The target is a DUF4180 domain-containing protein from Planctobacterium marinum. Its site is a patch of helices, strand and loops, and the binder is a nanobody, numbered sequentially along its chain. All structures and binding outcomes here are computed predictions, not experimental measurements.

Target sequence: MTDTRDHTQVQGTLRLSLDAIQRILFIEATGPFESDFGEKYHAQILPLRDALKPISWGSLALLKGGESLLNDSIRSFLIASIKDARQLGLKVTALVLEPGSSDEVVQWWHSVYQETGLRYQIFEDRQQALSFLTLNIQP

Starting nanobody: QVQLVESGGGLVQPGRSLRLSCAASGYKVRLGDWAWYRQAPGKQRELVASIAVNGATNYADSVKGRFTISRDNGKNTVYLQMNSLKPEDTAVYYCNVPYSDYWGQGTQVTVSS

In silico complex, binder last:
Amino acid sequence: MTDTRDHTQVQGTLRLSLDAIQRILFIEATGPFESDFGEKYHAQILPLRDALKPISWGSLALLKGGESLLNDSIRSFLIASIKDARQLGLKVTALVLEPGSSDEVVQWWHSVYQETGLRYQIFEDRQQALSFLTLNIQP
Amino acid sequence: QVQLVESGGGLVQPGRSLRLSCAASGYKVRLGDWAWYRQAPGKQRELVASIAVNGATNYADSVKGRFTISRDNGKNTVYLQMNSLKPEDTAVYYCNVPYSDYWGQGTQVTVSS
Repeated sequence: MTDTRDHTQVQGTLRLSLDAIQRILFIEATGPFESDFGEKYHAQILPLRDALKPISWGSLALLKGGESLLNDSIRSFLIASIKDARQLGLKVTALVLEPGSSDEVVQWWHSVYQETGLRYQIFEDRQQALSFLTLNIQP
Repeated sequence: QVQLVESGGGLVQPGRSLRLSCAASGYKVRLGDWAWYRQAPGKQRELVASIAVNGATNYADSVKGRFTISRDNGKNTVYLQMNSLKPEDTAVYYCNVPYSDYWGQGTQVTVSS
């Protein structure tokens, strides 16, 4: 039996995991991103945030195919979601983009994070992103 | 491995100019915000200037109108143009990716008669 999400077209993926010791929420997202991405993301991420709140935590997002996110509706959703996460203890995030991601994608994500006031940095290397998080999660 | 190398410091008379360079390797300047800090003997490191990926800049009050931060993504380099230098600008200057372990070794700027 095939998953209906994969049945007729290529769909993006979303994988969430938690390191409760380092207090890092991992977000692995691969496009293309459908219009219902926000609803699916919200439903899956809330329990993981609840497991971390209210003590400071960080997130590491690995993003592929991010060009499909460049629209105002998704931007507004992400800003709201990140602001909610900050109220639940999110202190810092690291975003890992594919090498060769366009300047437009890079600037768009800076705009999103800066609107939220969240401490953040953008990388092309997962290990550099992890090192940044471990430095910035603790005071 | 990320390395930041500052250069362009030196001994200059008050009122003169210097341009500092921060050459980055292992991390692309276009990906992040960048900052210059300075540390005078016996003092804490203080923020001097910052530049966001979209080009927006911010300056410490003590340097506004005299210093200009800029970057060249093609050369993977960040700059600090320092005009009208004063003795109180004497410090070791560091470039940094804010909130990271990415720091250079620093370049000494000495403003003295």

At the start, the binder's CDR1 lies along target residues Ile122 to Glu124, CDR2 meets the helix bearing target His110, and CDR3 reaches target Arg119 and Phe132. Each mutant is compared with the template, the best design so far, and its edits are kept only if it becomes the new template.

The first mutant, Leu31→Met + Val53→Tyr, leaves the modelled interface about level. In CDR1, methionine keeps leucine's packing on target Phe123 and Glu124 and its backbone hydrogen bond to His110, and adds Val106. In CDR2, tyrosine spreads from target His110 to Gln107 and Gln114. More contact is not automatically a gain.

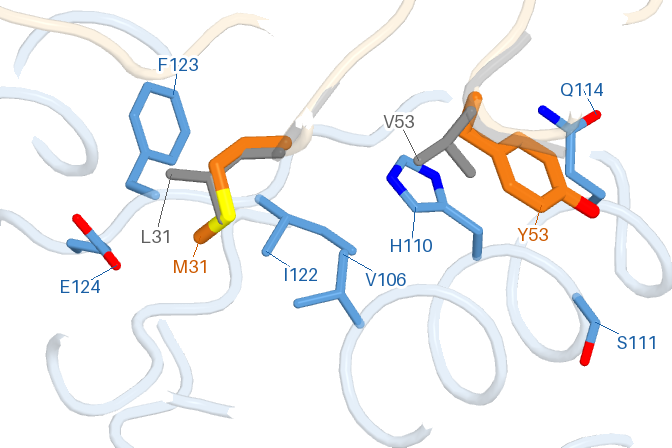
Leu31→Met + Val53→Tyr near target His110 and Phe123, with old side chains gray, new ones orange and target residues blue. These views use one predicted model apiece and draw its polar contacts as dashes; the discussion ignores those that don't recur across predictions.

Arg30→Gln + Leu31→Trp is a far poorer predicted binder, with no reliable placement on the target. Arg30 had formed salt bridges with target Asp103 and Glu124 and a hydrogen bond to the Ser101 backbone. Lost charge or tryptophan's bulk could each be responsible.

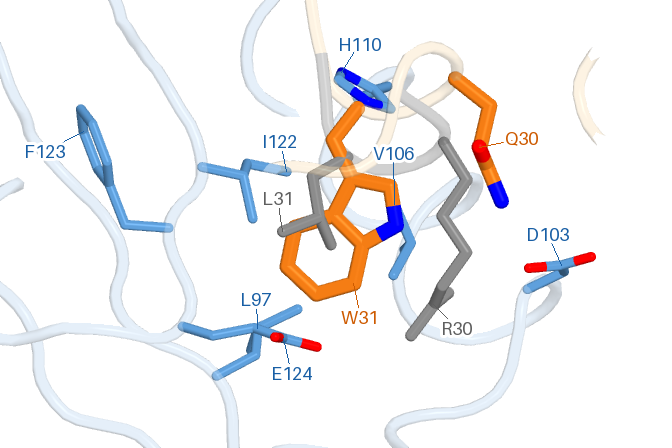
Arg30→Gln + Leu31→Trp beside target Asp103, Phe123 and Glu124.

With Leu31→Asn + Ser100→Gly, predicted affinity falls. Asparagine packs on target Ile122 in place of leucine's contacts, and the backbone bond to target His110 passes to binder Arg30. In CDR3, Ser100 had only grazed target Leu135, and glycine makes no lasting contact. A polar group may suit the Phe123 surface poorly, though neither edit is isolated.

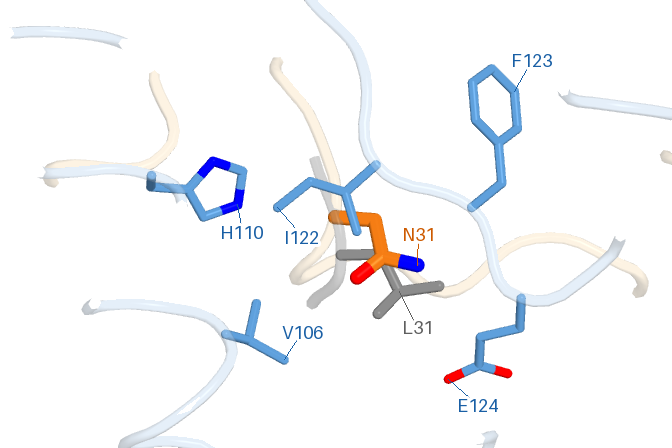
Leu31→Asn among target His110, Ile122 and Phe123.

Tyr99→Phe makes little difference by the score. In CDR3, tyrosine packed on target Arg119 and Phe132 and bonded through its backbone to Asn136, while phenylalanine only skims Arg119, Tyr120 and Phe132. The tyrosine's contacts apparently contribute little.

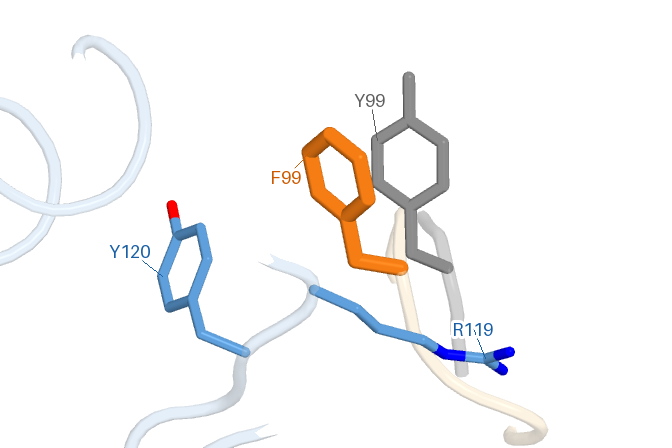
Tyr99→Phe near target Arg119 and Tyr120, with the old binder overlaid on the new pose.

Lys28→Asn makes the modelled interface deteriorate sharply, leaving no trustworthy pose. This CDR1 lysine packed against target Glu124 and formed a salt bridge with it. Asparagine is shorter and neutral, and because the edit stands alone, it points to that pairing as an anchor.

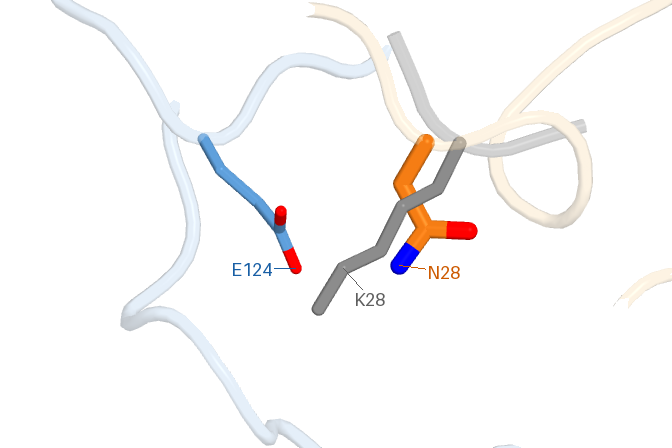
Lys28→Asn opposite target Glu124.

Tyr99→Gln raises predicted affinity and becomes the template. Glutamine gives up tyrosine's contacts with target Phe132 and Asn136, but still packs on Arg119 and now bonds to it through the backbone. Elsewhere, binder Asp33 gains a hydrogen bond to target Gln114, and binder Asn54 settles against target Gln107. A flexible polar side chain may seat the loop better than either aromatic ring.

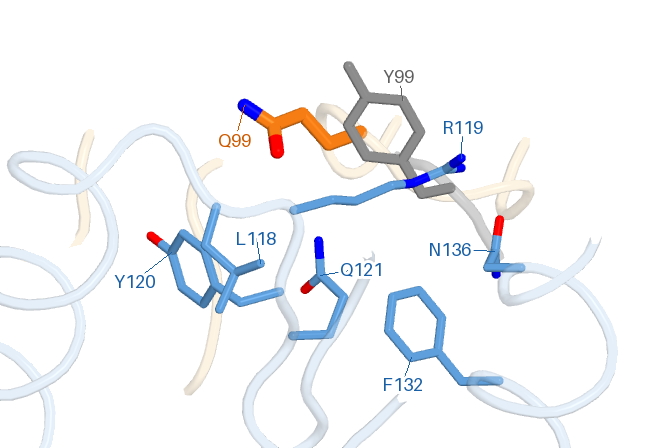
Tyr99→Gln with target Arg119, Tyr120, Phe132 and Asn136.

Val53→Gly is inferior by the score. In this template valine rests on target Gln107 and His110, which glycine hardly reaches. The backbone hydrogen bond from binder Pro98 to target Gln121 also disappears, and some new CDR1 packing does not compensate. Position 53 seems to need a side chain against the helix.

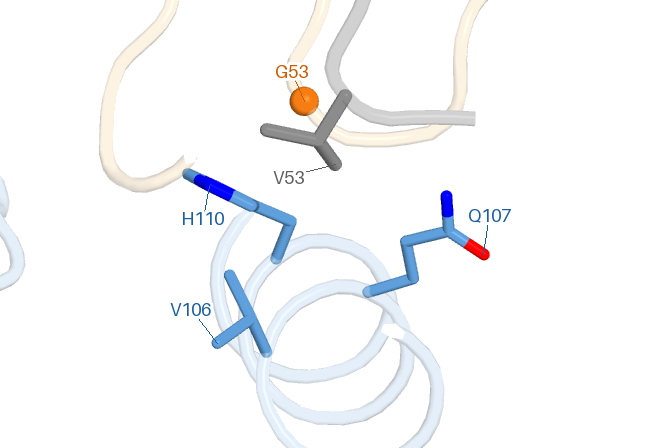
Val53→Gly facing target Val106, Gln107 and His110.

Ser100→Glu gives a poorer predicted binder. Serine only brushed target Arg119 and Gln121. Glutamate packs on target Phe132, forms no salt bridge with Arg119, and costs binder Pro98 its bond to Gln121. The neighbouring backbone may matter more than the added packing.

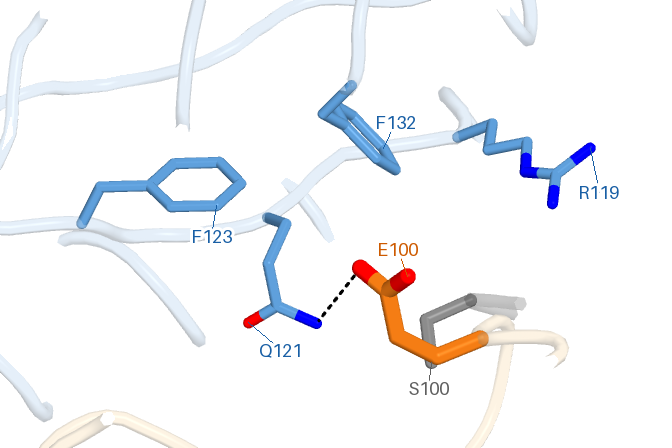
Ser100→Glu among target Arg119, Gln121 and Phe132.

Under Tyr27→Pro + Ser100→Asp, the modelled interface deteriorates. In CDR1, tyrosine bonded to the backbone of target Ile122 and packed on Phe123, whereas proline lies against Gln128. Aspartate gains a hydrogen bond to target Gln121, but the pose shifts: binder Lys28 stops packing on target Glu124, and binder Leu31 leaves target Phe123. The new contacts apparently cannot make up for the displaced loop.

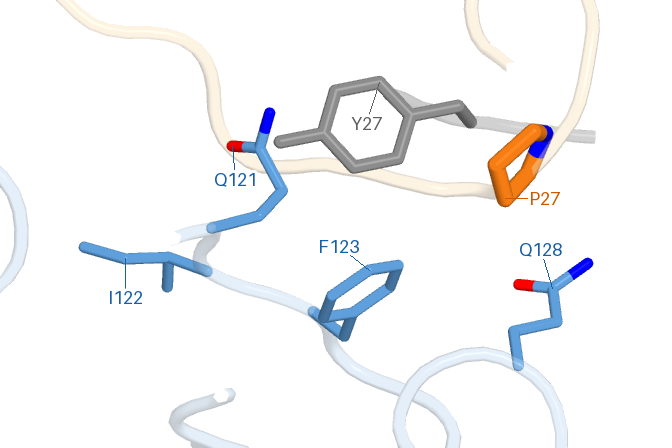
Tyr27→Pro near target Ile122, Phe123 and Gln128.

Asp33→His lowers predicted affinity. Histidine keeps this CDR1 position's hydrogen bond to target Gln114 and adds packing on His110, so the contacts do not explain the decline. Aspartate's small size or negative charge may be what counts.

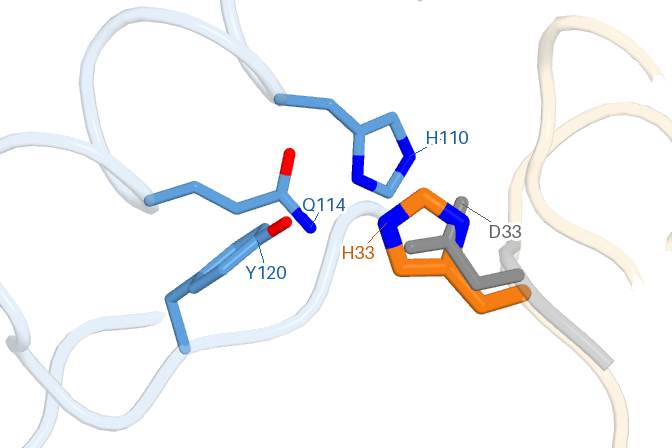
Asp33→His beside target His110, Gln114 and Tyr120.

Asn54→Ser leaves predicted affinity essentially unchanged. Asparagine packed on target Gln107, and the shorter serine scarcely meets it, suggesting that this CDR2 contact is peripheral.

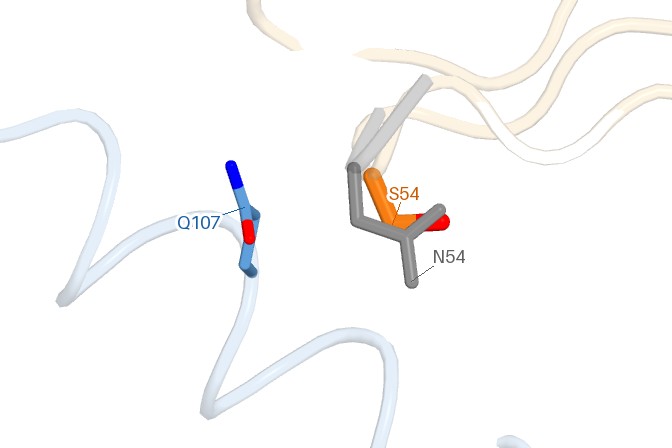
Asn54→Ser next to target Gln107.

Tyr27→Met + Leu31→Ala is far inferior by the score, and no dependable pose emerges. Methionine lacks tyrosine's ring and hydroxyl, and alanine has little of leucine's reach. Both original residues packed on target Phe123, so the pair plausibly strips cover from that ring.

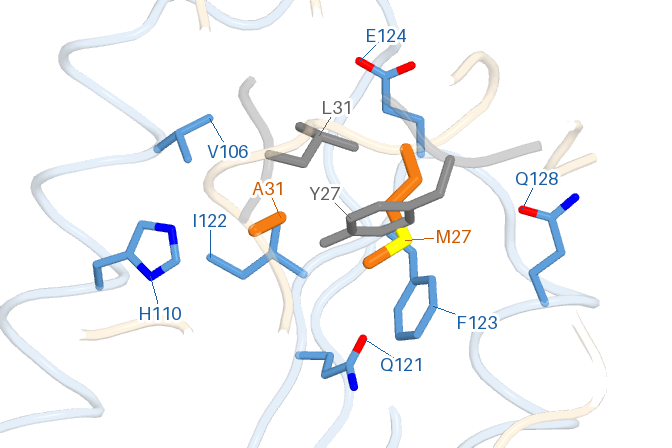
Tyr27→Met + Leu31→Ala around target Ile122, Phe123 and Glu124.

With Ser100→Asp alone, predicted affinity falls. Like serine, aspartate makes only glancing contact with target Arg119 and Gln121. Binder Tyr27 gains packing on target Ile122, but binder Pro98 loses its bond to target Gln121, as it did with glutamate. An acid here seems to unsettle CDR3 despite the nearby arginine.

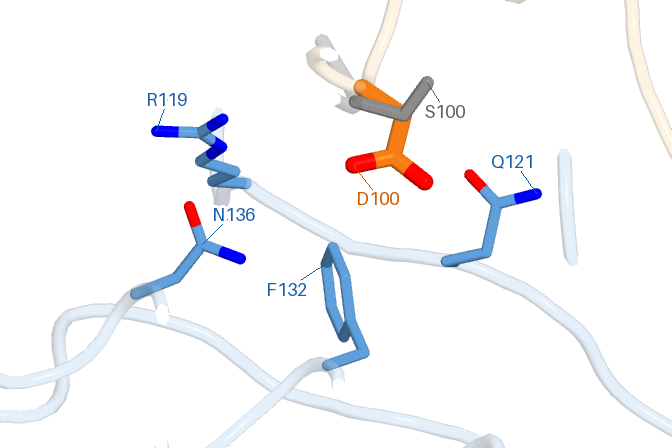
Ser100→Asp near target Arg119, Gln121 and Phe132.

Tyr27→Phe + Leu31→Val yields a much poorer predicted binder, whose position on the target is uncertain. Both edits look conservative. Yet phenylalanine has no hydroxyl to offer the backbone of target Ile122, and valine may fall short of Phe123 and Glu124. Their shares of the loss cannot be separated.

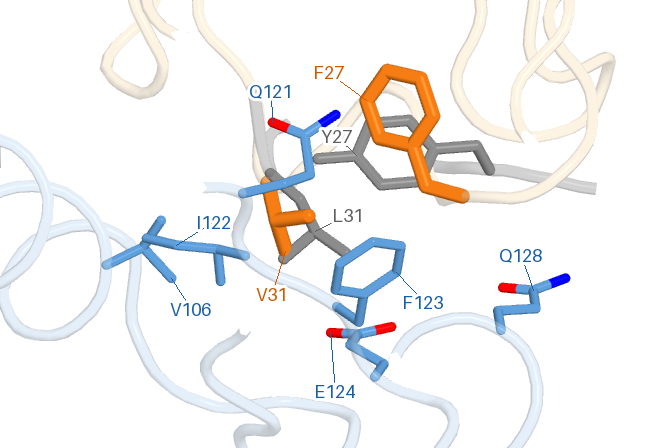
Tyr27→Phe + Leu31→Val around target Ile122, Phe123 and Glu124.

For Arg30→Phe + Tyr102→Phe, predicted affinity drops steeply, and the model finds no convincing arrangement. Tyr102, in CDR3, had only slight contact with target Phe123. The likelier cause is the loss of arginine's salt bridges to target Asp103 and Glu124, although Arg30 is never changed alone.

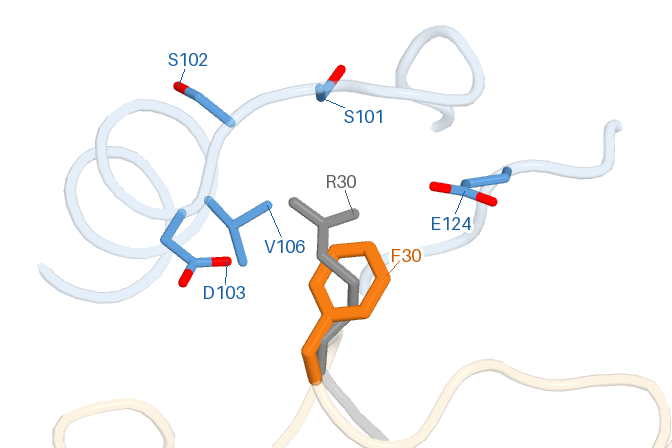
Arg30→Phe facing target Ser101, Asp103 and Glu124.

Gly26→Ser + Asp33→Asn is inferior by the score. At CDR1 position 26, glycine's backbone bond to target Gln128 fades to a faint touch. Asparagine trades the bond to target Gln114 for packing on His110. Binder Lys28, Val53 and Asn54 also lose packing, and scattered gains elsewhere do not offset this. Either edit may have disturbed how CDR1 sits.

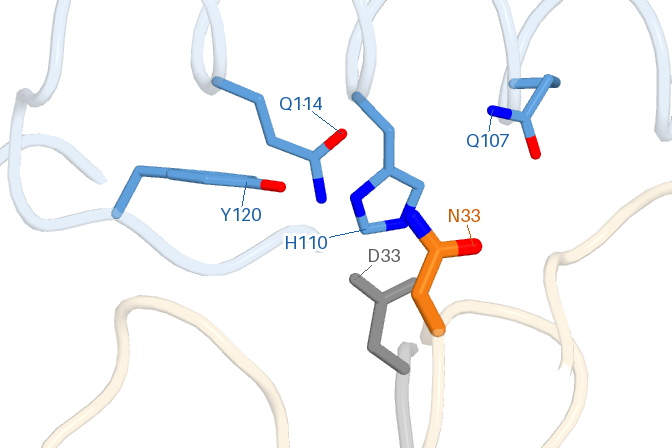
Asp33→Asn beside target Gln107, His110 and Gln114.

With Val53→Asn + Val97→Leu, the modelled interface improves, and this mutant becomes the template. Asparagine keeps valine's packing on target His110 but lets go of Gln107. In CDR3, the longer leucine packs on target Gln121, which valine hardly reached, and binder Tyr27 gains packing on target Ile122. A closer fit along the strand is a plausible reason, but neither edit can be credited alone.

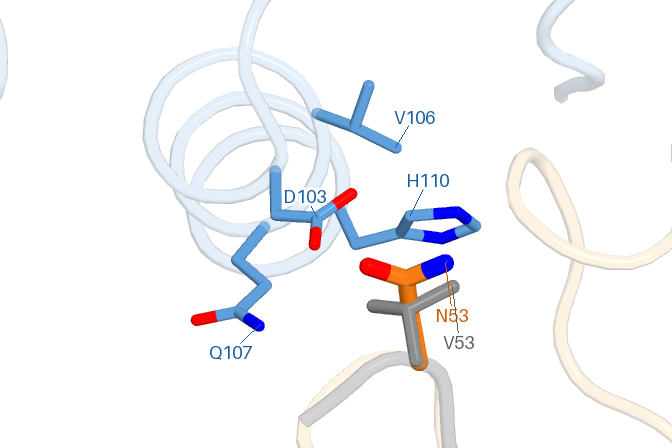
Val53→Asn near target Asp103, Gln107 and His110.

The best design overall therefore carries Val53→Asn + Val97→Leu + Tyr99→Gln. It is a far better predicted binder than the start, and its interface is modelled with confidence.

Final nanobody: QVQLVESGGGLVQPGRSLRLSCAASGYKVRLGDWAWYRQAPGKQRELVASIANNGATNYADSVKGRFTISRDNGKNTVYLQMNSLKPEDTAVYYCNLPQSDYWGQGTQVTVSS

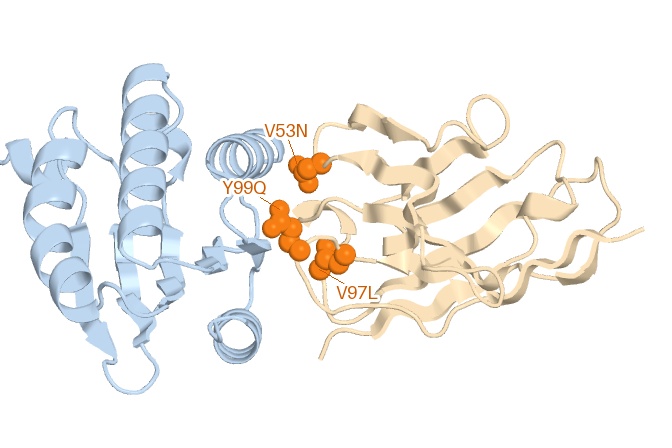
The final complex, with the target pale blue, the binder pale orange and the side chains that differ from the start as orange spheres.

The predictions favor a binder anchored by CDR1. They prefer long, positive side chains at 28 and 30, facing target Glu124 and Asp103, with the clearest evidence for Lys28. Around target Phe123 they favor tyrosine at 27 and leucine or methionine at 31, though these positions are only tested in paired edits. Asp33 is best kept opposite target Gln114, and Gly26 beside target Gln128.

In CDR3, the predictions favor glutamine over an aromatic ring at 99, where in the final model it bonds to target Arg119 and the Tyr120 backbone. They also favor leaving binder Pro98 bonded to target Gln121. Leucine at 97 is favored together with asparagine at 53, which rests on target His110, while position 54 tolerates serine. The changes to avoid are removing CDR1's positive charges, shrinking 31 while altering Tyr27, and placing histidine at 33, glycine at 53 or an acid at 100.